# Edits to a minibinder for a MarR family regulator

The target was a MarR family transcriptional regulator from Bacillota.

Target sequence: MSDLKFKEINLQKGQFTFLTRICENQGTNQIDLSNLLKVDKTTTTKAIQKLIEAGYIEKKRDDIDKRMWRLYPKEKALKTYTFIIEEENRNIQACINNFSEEEKKLVSKLIKKMRKNIENDWKEIKNF

Starting binder sequence: MSEMARNLEALAVKFFKVSRERRENGELTPEAEELAKDIIRLFAAVFGMDLPDDEDPFEFLEERFGVR

Here is the predicted structure of the unmutated complex.
Amino acid sequence: MSDLKFKEINLQKGQFTFLTRICENQGTNQIDLSNLLKVDKTTTTKAIQKLIEAGYIEKKRDDIDKRMWRLYPKEKALKTYTFIIEEENRNIQACINNFSEEEKKLVSKLIKKMRKNIENDWKEIKNF
Amino acid sequence: MSEMARNLEALAVKFFKVSRERRENGELTPEAEELAKDIIRLFAAVFGMDLPDDEDPFEFLEERFGVR
């Protein structure tokens, strides 16, 4: 009820992630998007179809491989992308409200460290 | 600012997949499992998603991101 802006966008919460990645990786395809987000192909296809039907993205045939479809954001998606990122930044600031400056620096460093650890070949890391 | 949110989204996707796989394989101690649930709750809050207190955070991941 209190989040009327999400209702105005008319997107389900999980679909925002697909939208932001398409805006940041214009020309991506369904397979790469599924792998990037670690979401199964069926769920990815359904999310993309809903974004097309809502007027956020479009498919275009690849200029070189005409059997390949590439995904591009429309203007509506690019405007919504800005809103989504601003809301996420606002929520991050709320999460660290009342943190000291040292705690803010530490949490930022730890988030980057966690991302780096996961992105390394971590099947060789057993202490998780 | 948008860079931080992008990093958190990328971390969340990978963290969800990895922690679920380790839980399914019996590789999480009870303490690590509770930490993973708390981290999932934090990501839900950052992304503006409603995760009820009585819902298993790992089930929430599967519904919202299609992670298995």

All structures here were modeled, and every effect on binding should be read as a prediction, not a measurement.

## R22I

R22I exchanged an arginine in the binder's first helix for a branched hydrophobic residue. The starting design had no reliable placement on the target, so none of its residues, R22 included, had known partners. The variant ranked about level with the start. Its position was also unresolved, and the edit was dropped.

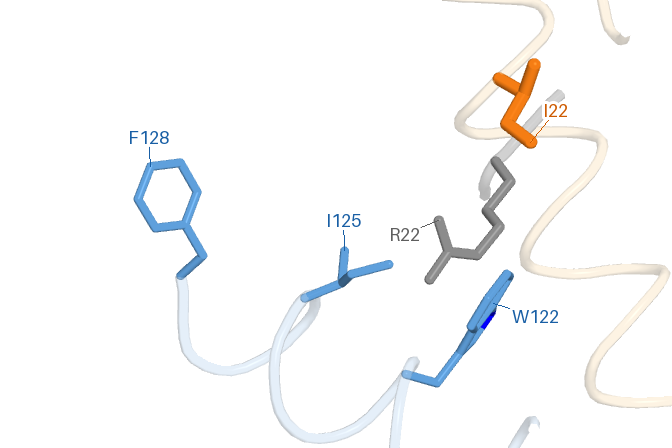
R22I near target W122, I125 and F128, with the old side chain in gray, the new one in orange and target residues in blue. Here and below, any dashes link polar atoms that lie close in one sampled model; some don't hold up in repeat predictions, and the text doesn't count them.

## M49L

In the loop after the binder's second helix, M49L replaced a flexible methionine of unknown contacts with leucine. The rank hardly moved. L49 lay against target K13, but that contact brought no evident advantage, and methionine stayed.

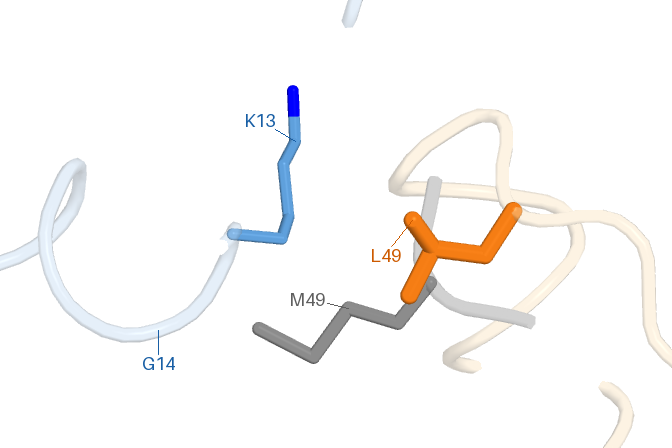
M49L with target K13 and G14.

## V46N

V46N put a polar amide in the binder's second helix, where the valine had no assignable partners. This variant ranked lower than the start. With no dependable model of the complex, contacts could not explain the drop, although asparagine is both less hydrophobic than valine and a poor helix former.

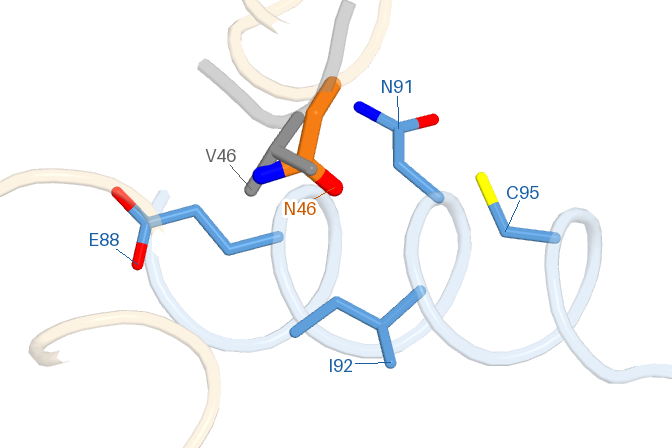
V46N with target E88, N91, I92 and C95.

## L11Y

L11Y introduced a phenolic ring in the binder's first helix, replacing a leucine whose contacts were undetermined. It ranked below the start and remained without a settled placement. The ring or its hydroxyl may have been hard to accommodate.

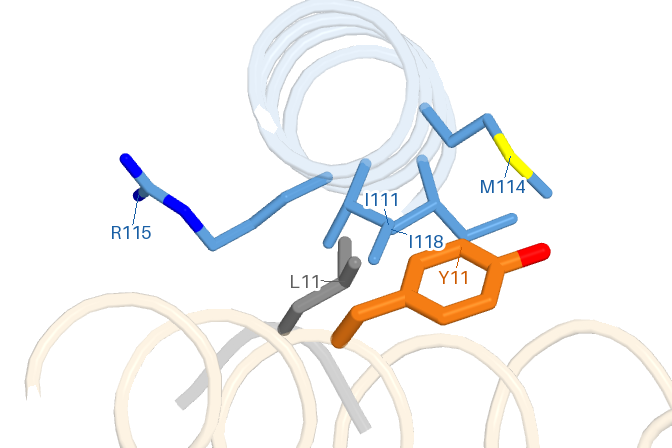
L11Y with target I111, M114, R115 and I118.

## A10R

A10R gave the binder's first helix a long, positive side chain in place of an alanine with no established contacts. The ranking was essentially unchanged. R10 formed a salt bridge with target E119 and rested against R115, but it also brought its charge close to the like charges of target K38 and R115. Attraction and repulsion may have canceled, and the edit was not kept.

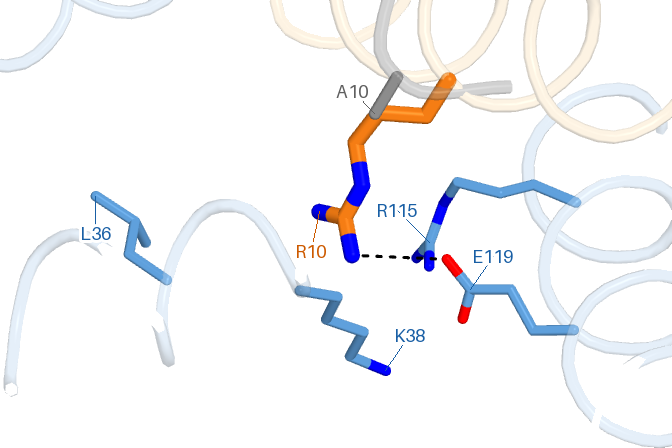
A10R with target L36, K38, R115 and E119, the old binder superimposed on the new pose.

## L11F

L11F placed a ring without a hydroxyl at binder position 11, where leucine's partners were still unknown. The variant ranked alongside the start, again without a trustworthy placement. Comparison with L11Y suggested that tyrosine's hydroxyl had been more troublesome than its ring. Leucine was retained.

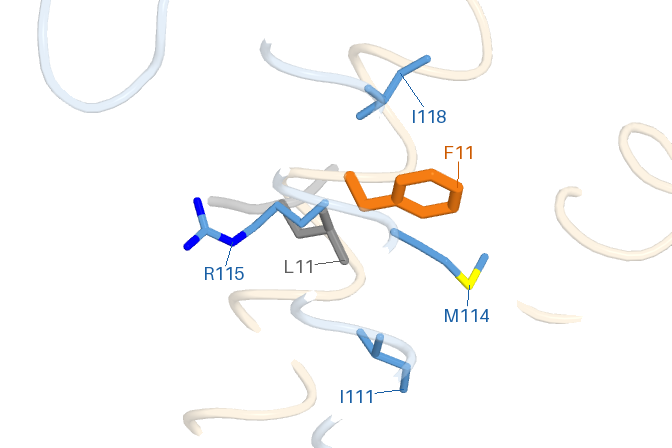
L11F with target I111, M114, R115 and I118.

## M49D

M49D substituted a short, acidic side chain for the binder's loop methionine, whose contacts remained undefined. No real change in rank followed, and the complex stayed unresolved. Neither leucine nor aspartate had mattered here, so the starting design remained the best design so far.

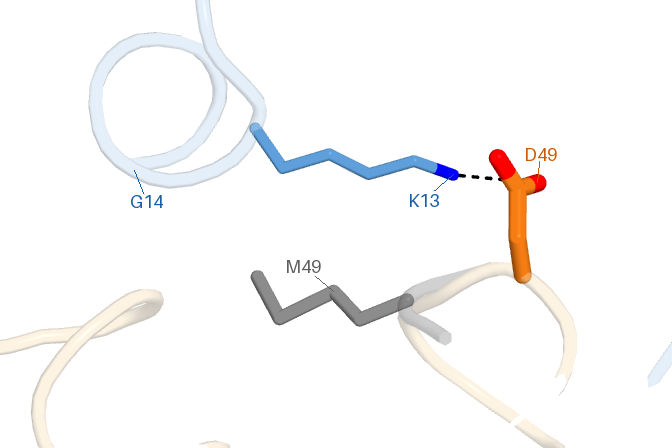
M49D with target K13 and G14.

## V46M

V46M lengthened the side chain at binder position 46 while keeping it hydrophobic; the valine again had no known partners. The variant ranked lower and yielded no reliable contacts. Since both asparagine and methionine had fallen short, valine's compact, branched shape may have mattered, either within the binder or against the target.

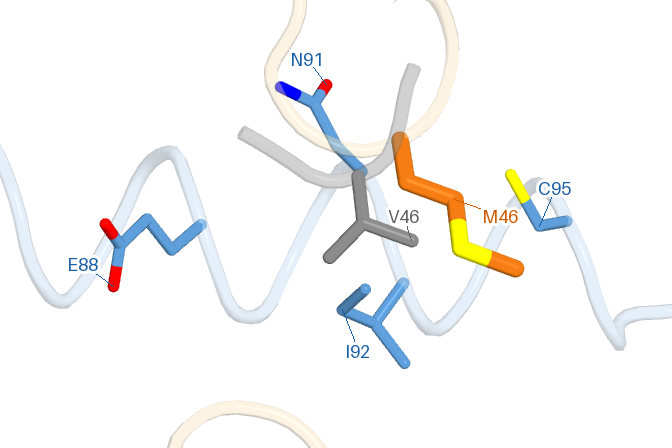
V46M with target E88, N91, I92 and C95.

## E9K

E9K reversed a charge in the binder's first helix, at a glutamate whose surroundings on the target were uncertain. Its rank matched the start's fairly closely. The placement stayed uncertain too, and the edit was set aside.

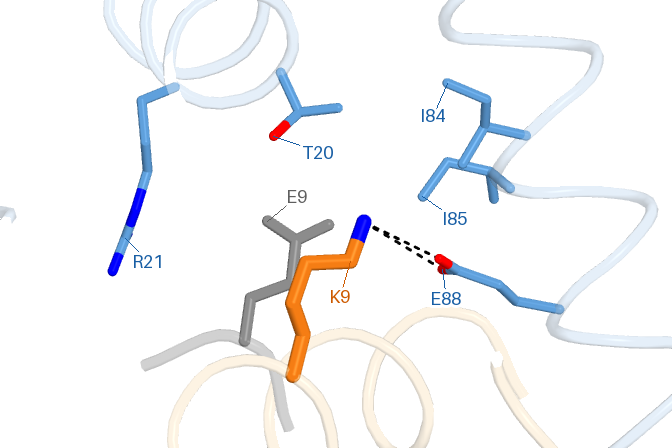
E9K with target T20, R21, I84, I85 and E88.

## V13Y

With V13Y, a large aromatic residue replaced a first-helix valine of the binder that had no defined contacts. The variant ranked neither clearly higher nor lower. Y13 touched target V39, apparently too little to make a difference, so valine stayed.

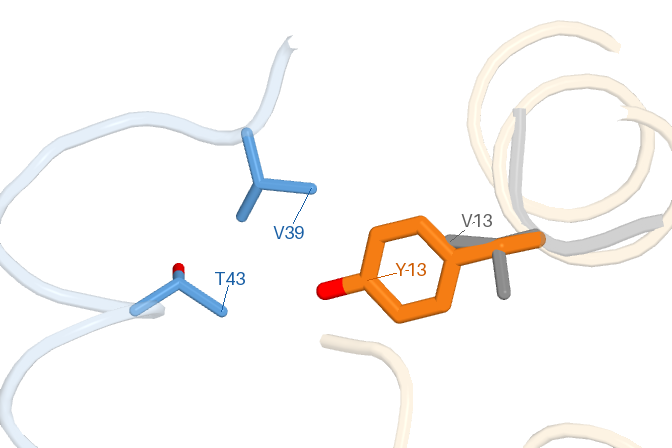
V13Y with target V39 and T43, the old binder overlaid on the new pose.

## K14Q

K14Q removed a positive charge from the binder's first helix but kept the position polar. The lysine's partners were unknown. The ranking stayed about where it had been. Q14 met target I118 and W122, hydrophobic residues for which an amide was probably an indifferent partner, and the edit was not adopted.

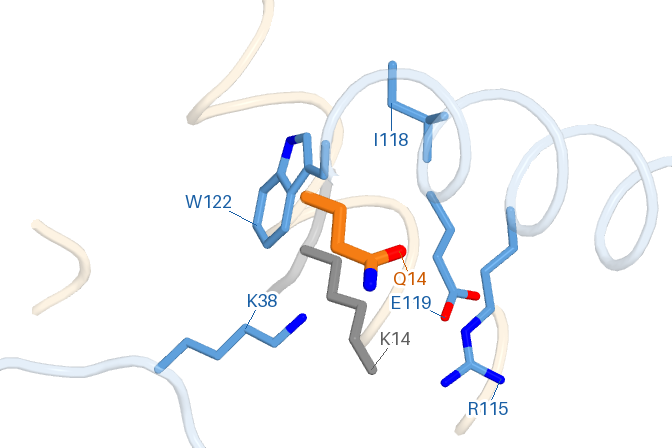
K14Q with target K38, R115, I118, E119 and W122.

## K14L

K14L replaced the same binder lysine, still without assigned contacts, with leucine. This variant ranked far higher than the start and became the best design so far.

L14 nestled against target I118 and W122 and also touched K38 and E119, whose side chains have hydrocarbon stretches below their charged tips. Glutamine had removed the charge and reached I118 and W122 without benefit. The gain therefore probably came from covering this patch with a nonpolar side chain, which sheds water more readily than an amide or an amine.

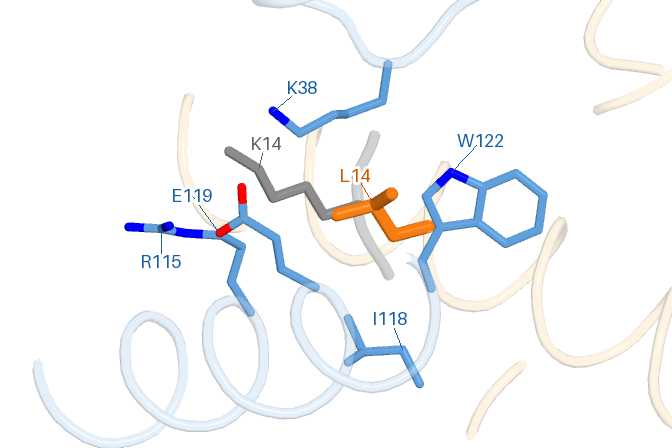
K14L with target K38, R115, I118, E119 and W122.

## E9Q

E9Q, made on the K14L design, turned the binder's glutamate into its neutral amide. In that design E9 had lain against target T17, hydrogen-bonded to it, and formed a salt bridge with target R21. The variant ranked higher, and the edit was carried forward with K14L.

Q9 gave up those polar links but still touched T17, and it now both contacted target L37 and hydrogen-bonded to its backbone. Elsewhere, the backbone of binder G48 gained a hydrogen bond to target K13, while binder R6 lost its salt bridge with target E88. Glutamine can donate a hydrogen bond to a backbone carbonyl, which charged glutamate cannot, and this may have seated the helix better. Simply removing the negative charge had not helped in E9K, although that edit was made on the poorly placed start.

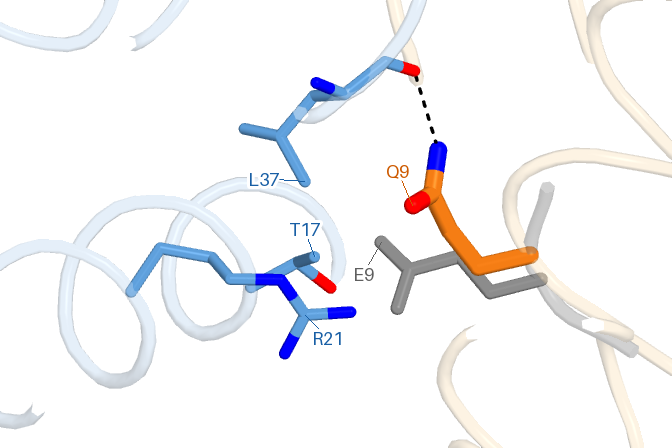
E9Q with target T17, R21 and L37.

## S2K

S2K added a positive charge near the binder's N-terminus, where serine had only grazed target N89. The variant ranked about even with the best design so far. K2 made a salt bridge with target E24 and a hydrogen bond to target Y81. Such links at a mobile helix end may barely repay the cost of displacing water and restraining a lysine. Serine was kept.

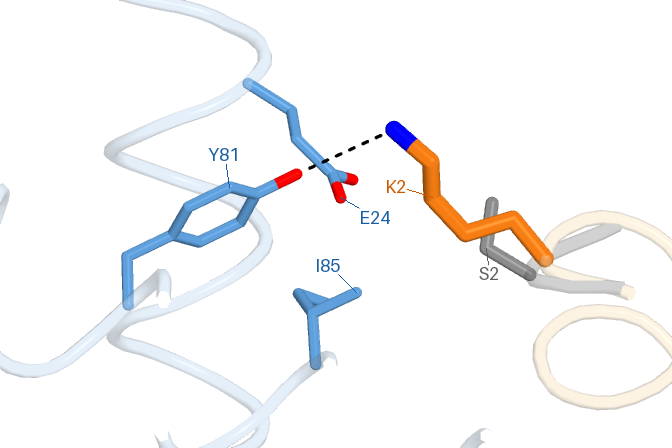
S2K with target E24, Y81 and I85.

## A10V

A10V enlarged the binder alanine that sat against target R115. The rank held roughly steady. V10 touched the same arginine and found no new partner, while binder Q9 lost its close packing with target L37. As with A10R, a bigger side chain offered no net gain, and alanine remained.

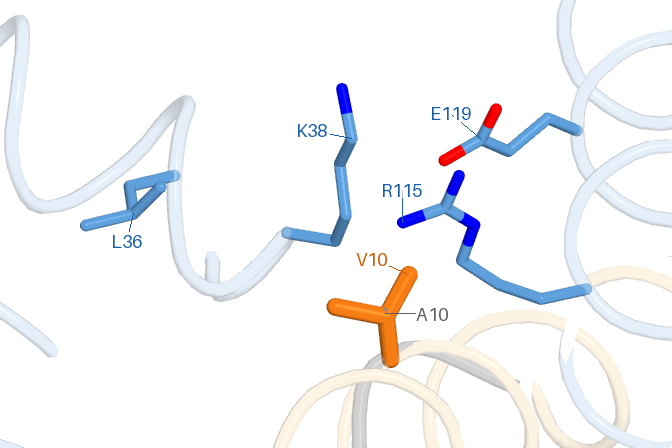
A10V with target L36, K38, R115 and E119.

## Q9I

Q9I made binder position 9 hydrophobic. The glutamine had touched target T17 and L37 and hydrogen-bonded to the L37 backbone. The variant ranked far lower than the best design so far and was discarded.

I9 still touched both residues but could not form the hydrogen bond. Contacts also shifted along the helix: binder L11, L14 and V18 lost touch with target I118, K38 and D121, respectively, while binder M1, L11 and F15 picked up target N89, I111 and M114. The amide's bond had probably helped hold the helix in position, though isoleucine's branched shape may also have disturbed the fit.

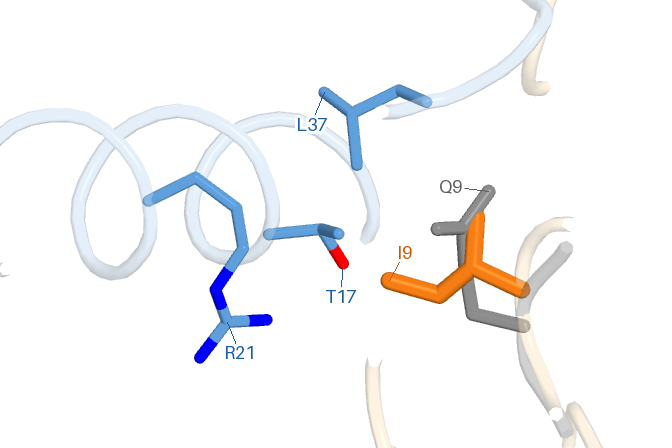
Q9I with target T17, R21 and L37.

## The design with K14L and E9Q

The best design overall carried K14L and E9Q. It ranked far higher than the start, and its interface was predicted with confidence.

Final binder sequence: MSEMARNLQALAVLFFKVSRERRENGELTPEAEELAKDIIRLFAAVFGMDLPDDEDPFEFLEERFGVR

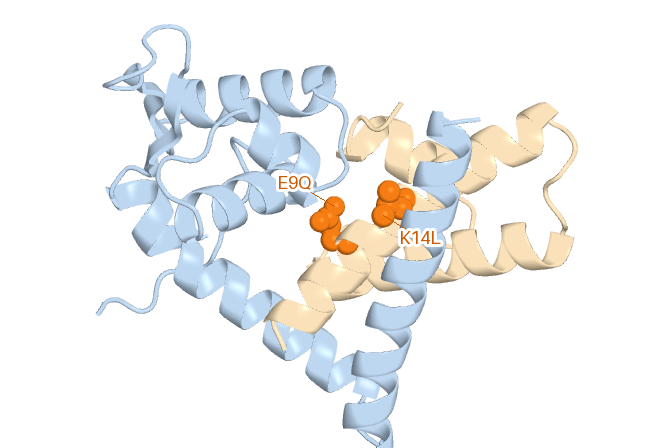
The whole final complex, with the target in pale blue, the binder in pale orange and the side chains that differ from the start as orange spheres.

## What the target favored

The predictions favored a binder whose first helix carried most of the interface, with two positions standing out. Position 14 called for a hydrophobic side chain such as leucine against target I118 and W122. Position 9 did best with glutamine, whose neutral amide reached the backbone of target L37.

In the final model, binder M4, L11, F15, V18, L35 and I39 extended the nonpolar contact over a target surface that included I92, I111, M114, I118, W122 and I125. Binder V46 touched target I92, and its backbone hydrogen-bonded to N91. Salt bridges joined binder E3, R6 and R22 to target K112, E24 and D121, respectively, although no variant established their worth.

The predictions argued against isoleucine at binder position 9 and, in the starting design, against tyrosine at 11 and asparagine or methionine at 46. Lysine or glutamine at 14 missed the gain that leucine offered. New salt bridges from positions 2 and 10 brought no predicted benefit, so nonpolar cover for the target's I118 and W122 patch and a well-placed hydrogen bond to its backbone were favored over added charge.